The target is a phospholipase/carboxylesterase/thioesterase domain-containing protein from Actinomycetota.

Target sequence: MTLAITKFSSGDTEDNAEHAVLFLHGYGADENDLPDLISFLPDLPWYSPRAPIDLGGAYSWYKAEDLLKPTVTDLAESTAALWAWIDEYIPQESKLVLSGFSQGGLMATQLLRTRPERISGTVILSGFMALGDLPTDSQLEQAKPKVIYCRGAEDQRITKEAIATLNTWLQTKTRAITKTYPGLGHSVDERVMRDVAQYITSQLS

Starting minibinder sequence: MIEYFFRVTPKGSPIRAFLQLFRLKRSAKNTNFTLEFREGSDGDDYFYIVRIKPVDDDDDDDDELSRILRELRRNFEKYNLI

All structures and effects on binding described here are computed predictions, not laboratory measurements.

Does F18Y+K25E give the target a stronger partner than the current lead, the starting design?

Result: No, a far weaker one is predicted. On the binder's first helix, Phe18 lies against target Leu37, Phe40, Val188, Asp189, Glu190 and Met193, while Lys25 forms a salt bridge with Glu190. The mutant cannot be placed reliably. A hydroxyl in a largely greasy patch and an acid facing an acid could both contribute.

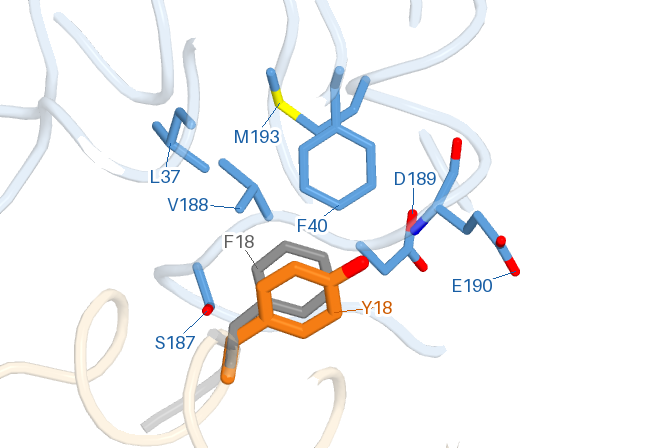
F18Y near target Leu37, Phe40, Val188 and Met193, with the old side chain gray, the new one orange and target residues blue. Here and below, any dashes link polar atoms that lie close in one sampled model; the text goes by what most predictions agree on, which may be fewer bonds.

How does S13T+F22Y rank against the current lead?

Result: Above it in predicted binding, so it becomes the lead. Just before the first helix, Thr13 keeps serine's hydrogen bond to target Asp33 and adds packing there, plausibly through its extra methyl group. Tyr22, like the phenylalanine before it, rests on target Phe40 and Glu190. Binder Tyr48 loses its hydrogen bond to target Ser187. Neither mutation can be credited alone.

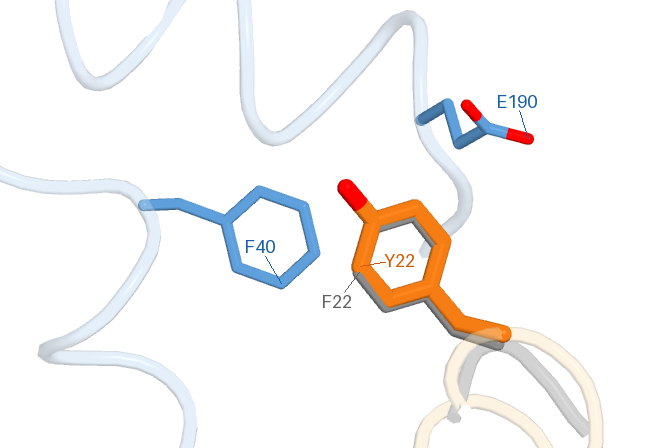
F22Y beside target Phe40 and Glu190.

Does E3K+R38S+S41N bind more tightly or more loosely than the current lead?

Result: More loosely, the model predicts. Binder position 3 is in a loop, and 38 and 41 are on the second strand. None makes lasting contact with the target before or after, so the contacts leave the loss unexplained.

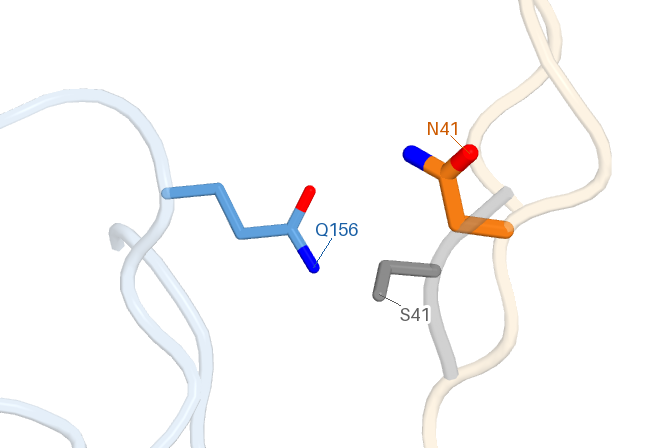
S41N near target Gln156.

Is R16N+L19F expected to enhance or reduce affinity?

Result: It is expected to reduce it greatly. On the first helix, Arg16 only grazes target Asn32 and Asp33, and Asn16 grazes Asp33 alone. Leu19 sits against target Asp36 and Leu37, whereas Phe19 trades Leu37 for Phe40. The ring may fit less well than leucine, though asparagine, a poor helix former, could share the blame.

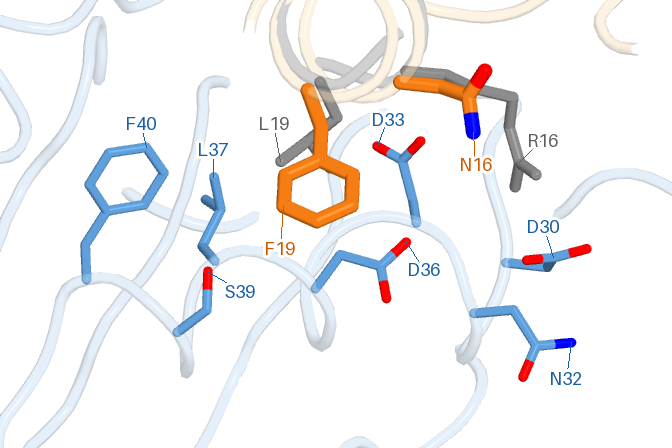
L19F and R16N with target Asp33, Asp36, Leu37 and Phe40.

Would R16Q+K78G strengthen the binder's grip?

Result: Yes, the predicted grip is stronger, and this mutant takes the lead. Gln16 replaces arginine's glancing contacts with a hydrogen bond to the backbone of target Asp33. Binder position 78, on the fourth strand, stays clear of the target. The new bond is the likelier cause, but the mutations are not tested apart.

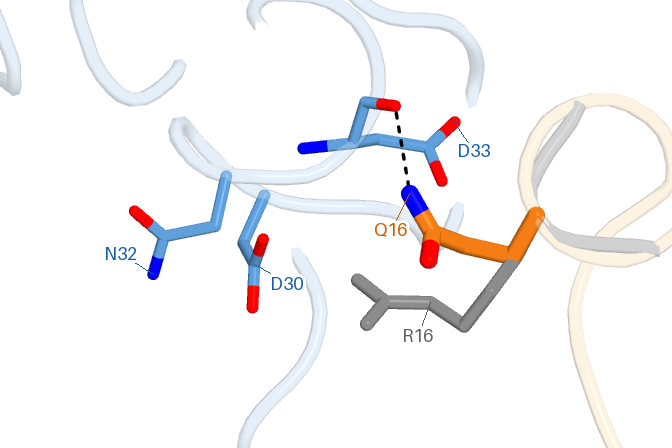
R16Q near target Asp30, Asn32 and Asp33.

Does S41N+D56S strengthen or weaken the complex?

Result: Neither, by prediction, and the lead is unchanged. Binder Asn41 brushes target Glu154 and Gln156, and loop position 56 remains out of contact. This hints that the earlier loss with S41N came from E3K or R38S.

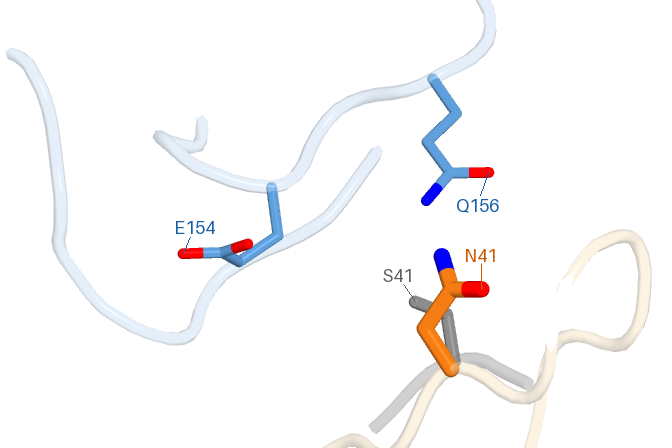
S41N beside target Glu154 and Gln156.

Does G40K+L69I+Y79F make a stronger partner than the current lead?

Result: No, an equivalent one is predicted. These binder positions lie on the second strand, the second helix and a loop, respectively, and none engages the target with either side chain.

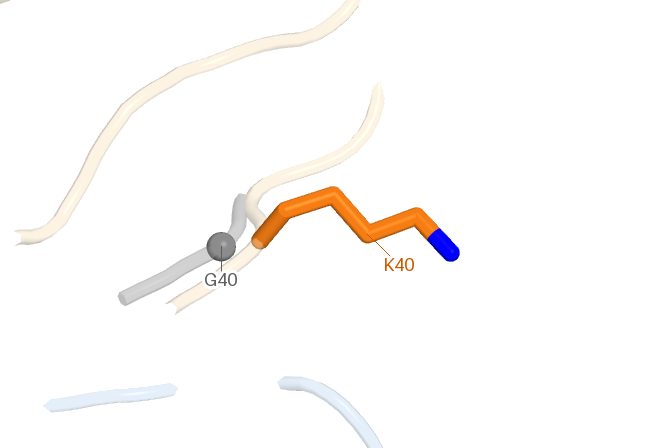
G40K, with no target residue close enough to draw.

Where does I15V+F18P rank against the current lead?

Result: Far below it in predicted binding. Binder Ile15 normally nestles among target Asp33, Leu34, Leu37, Phe101 and Val188, next to the patch that Phe18 covers. The model finds no convincing placement for the mutant. Valine shortens one hydrophobic anchor, while proline removes the other's ring and probably disrupts the helix.

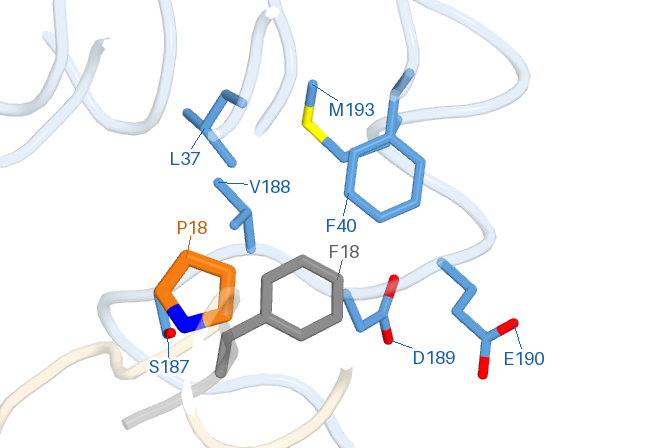
F18P laid onto the earlier design's pose, near target Leu37, Phe40, Val188 and Met193.

Is F18Y+Y48R a tighter or a looser binder than the current lead?

Result: Much looser, according to the model. Tyr18 retains most of phenylalanine's contacts but loses target Glu190. On the third strand, Arg48 skims target Ser187 just as tyrosine does. Binder Pro14 gains contact with target His186, while binder Arg23 and Tyr46 lose their packing against target Asp36 and Gly185, respectively. Both mutants carrying F18Y fare very poorly, suggesting that this patch dislikes a hydroxyl, although neither isolates it.

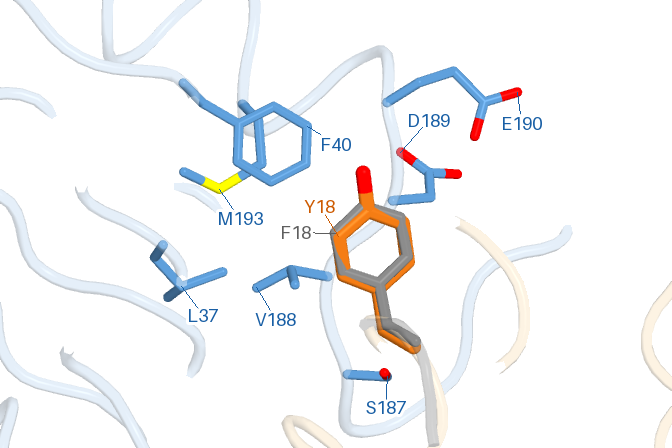
F18Y among target Leu37, Phe40, Val188, Glu190 and Met193.

Should Q16M+S41P raise or lower affinity?

Result: It is expected to lower it. Met16 lies against target Asp33 but cannot supply glutamine's hydrogen bond to that backbone. Binder Pro41 makes no lasting target contact, yet may distort its strand. Either could explain the decline.

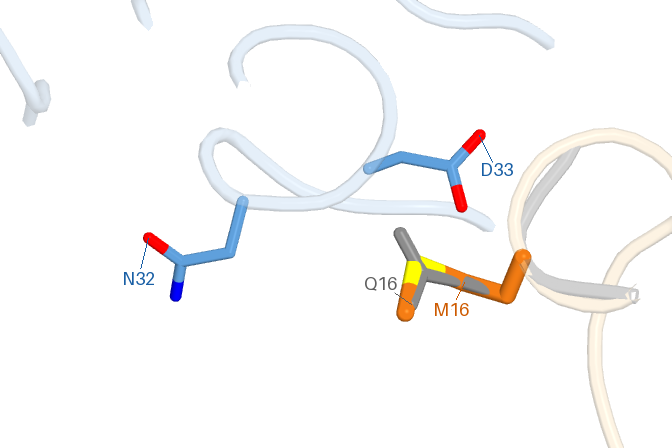
Q16M beside target Asn32 and Asp33.

Would Q16Y+R23N tighten the binder's hold?

Result: No, the predicted hold weakens. Tyr16 gives up the backbone hydrogen bond and only brushes target Asp33. Further along the helix, Arg23 leans on target Asp36 and forms a salt bridge with it; the shorter, neutral Asn23 does neither. Losing these polar links to an acidic stretch probably accounts for the drop.

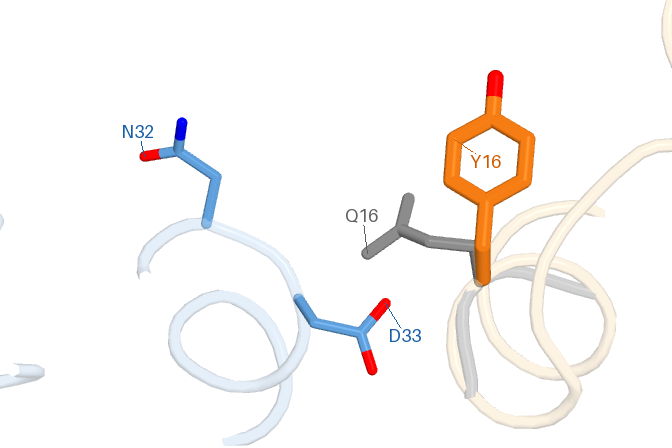
Q16Y near target Asn32 and Asp33.

Is the complex stronger or weaker with I15V+F18I+R23Q?

Result: Far weaker, by prediction. The binder shifts, leaving Val15 with only target Phe101 and Ile18 with only target Val188. Gln23 loses the salt bridge, though it hydrogen-bonds to target Ser39 and the Asp36 backbone and touches Asp36 and Phe40. Binder Pro14 lets go of target Ser187, and Gln16 moves its bond from target Asp33 to Asn32. The smaller anchors seem to underfill the hydrophobic surface, and the new contacts do not compensate.

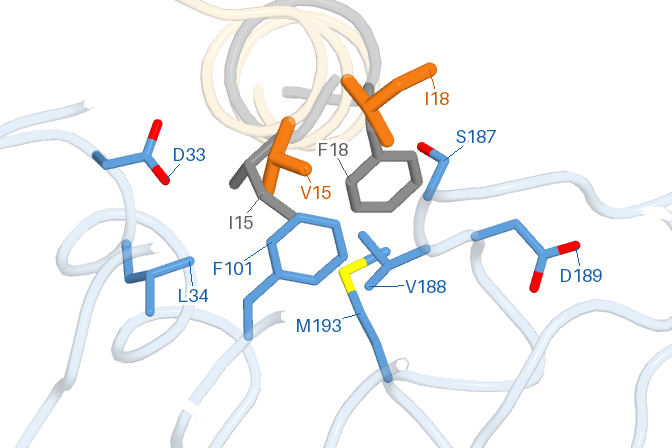
F18I and I15V with target Leu34, Phe101, Val188 and Met193.

Does R23N+Y46S offer the target a stronger partner than the current lead?

Result: No, the computed binding is far weaker. On the third strand, Tyr46 rests against target Gly185, a contact that Ser46 lacks. The binder adopts a different pose, with Asn23 hydrogen-bonding to target Ser187 and the Val188 backbone instead of pairing with Asp36. The original side chains may together help set the binder's orientation.

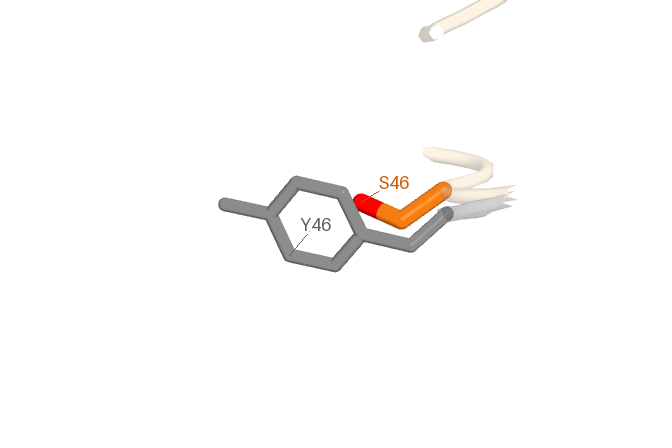
Y46S with the old binder laid onto the new pose and no target residue close enough to draw.

How should I15F+R23F be ranked against the current lead?

Result: Far below it in modelled binding. No dependable pose emerges. Phenylalanine may be too bulky for the space binder Ile15 fills between target Leu34, Leu37 and Phe101, and at position 23 it cannot pair with the charge of target Asp36.

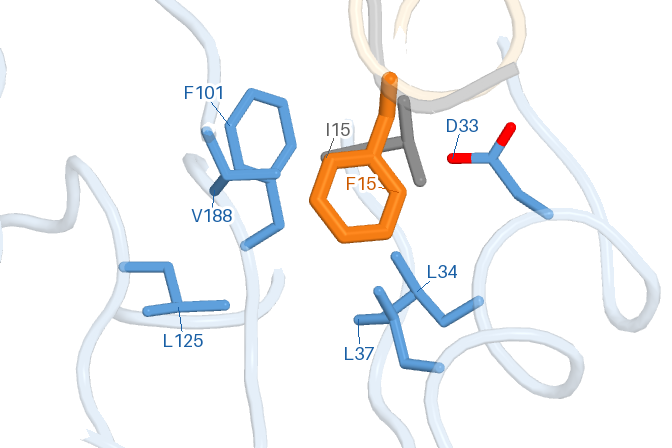
I15F among target Leu34, Leu37, Phe101 and Val188.

Does Y22N+K25R+E39Y bind more tightly or more loosely than the current lead?

Result: Neither; it is predicted to bind about as well and is not kept. Asn22 makes only slight contact with target Phe40 and Glu190, while Arg25 preserves the salt bridge to Glu190. On the second strand, Tyr39 exchanges glutamate's hydrogen bond to the target Gly185 backbone for broader packing across Leu184, Gly185 and Ser187. Binder Arg23 loses its packing against target Asp36. Gains and losses may cancel.

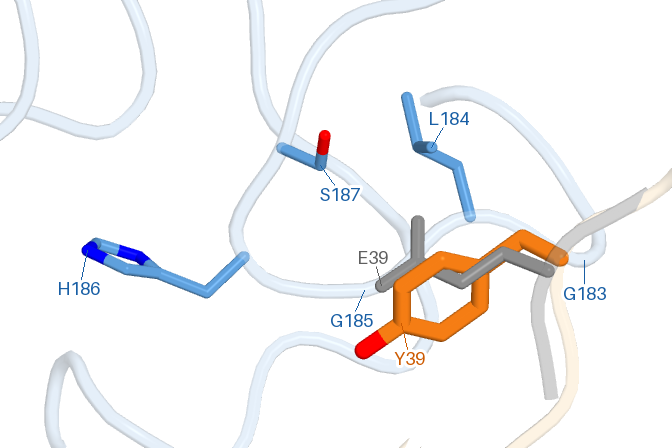
E39Y beside target Leu184, Gly185 and Ser187.

Is E39H+G40K+D61S expected to enhance or reduce affinity?

Result: It is expected to do neither, so the lead stands. Binder His39 maintains the contact and backbone hydrogen bond with target Gly185 and also reaches Leu184. Lys40 grazes target Gly183, and position 61 on the second helix stays away from the target. The added contact brings no evident net benefit.

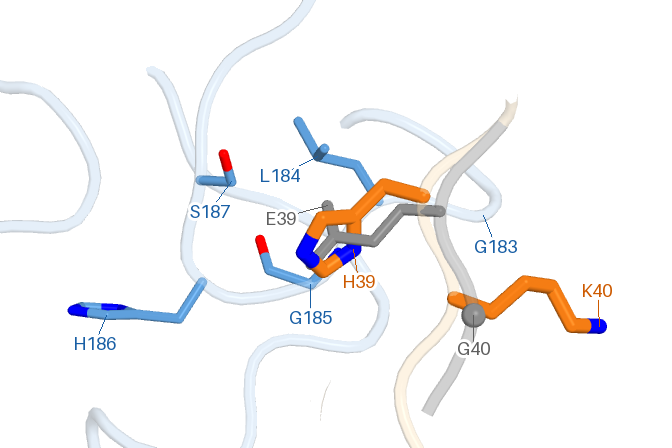
E39H and G40K along target Gly183, Leu184 and Gly185.

Would K29E+E39H+R51E strengthen the binder's grip?

Result: Yes, a firmer grip is predicted, and this mutant becomes the lead. His39 lies against target Leu184 and Gly185, this time without the backbone hydrogen bond. Binder positions 29, on the first helix, and 51, on the third strand, have no persistent target contact before or after. Since the previous E39H mutant only draws level, the charge reversals may contribute, but the contacts do not show how.

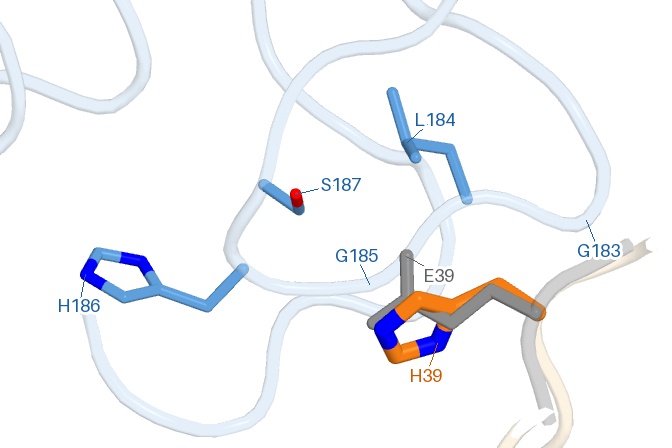
E39H beside target Leu184 and Gly185.

Does S41N+N80R strengthen or weaken the complex?

Result: Neither, in the model, and it is not adopted. Binder Asn41 skims target Glu154 and Gln156 just as serine does in this lead, and loop position 80 stays off the interface.

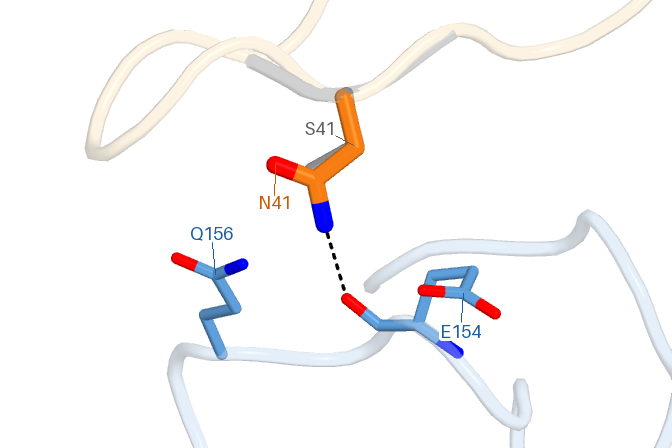
S41N near target Glu154 and Gln156.

The best design overall carries S13T+R16Q+F22Y+K29E+E39H+R51E+K78G. It is predicted to bind far better than the starting design, with a confidently modelled interface.

Final sequence: MIEYFFRVTPKGTPIQAFLQLYRLKRSAENTNFTLEFRHGSDGDDYFYIVEIKPVDDDDDDDDELSRILRELRRNFEGYNLI

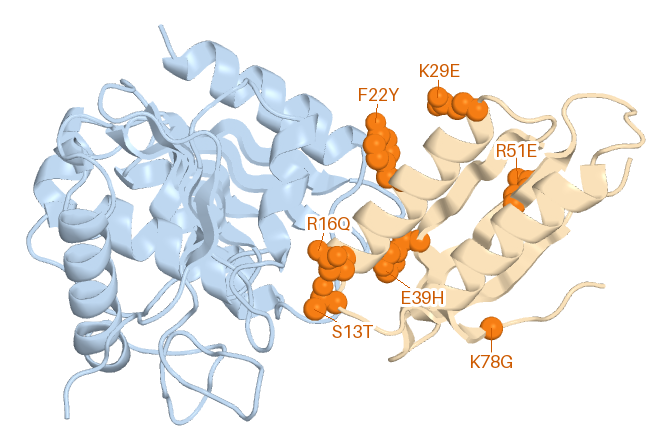
The final complex, with the target pale blue, the binder pale orange and side chains that differ from the start as orange spheres.

What does this target want from a binder?

The predictions favor a helix with closely fitting hydrophobic side chains. Binder Ile15 and Phe18 cover the surface formed by target Leu34, Leu37, Phe40, Phe101, Val188 and Met193, flanked by binder Pro14 and Leu19. Around them, the favored polar partners are Thr13 and Gln16 for target Asp33, Arg23 for Asp36, and lysine or arginine at binder position 25 for Glu190. Tyr22 adds contact with target Phe40 and Glu190, though a mutant with asparagine there holds level. On the binder's strands, position 39 accepts glutamate, histidine or tyrosine against the target loop around Gly185, and Tyr46 touches Gly185 and hydrogen-bonds to the target Gln156 backbone.

The predictions argue against shrinking or enlarging Ile15, replacing Phe18 even with tyrosine, putting a ring at 19, giving up the hydrogen bond from Gln16, removing the positive charge at 23 or 25, and trimming Tyr46. Each of these changes appears only alongside others, so its individual cost remains an inference.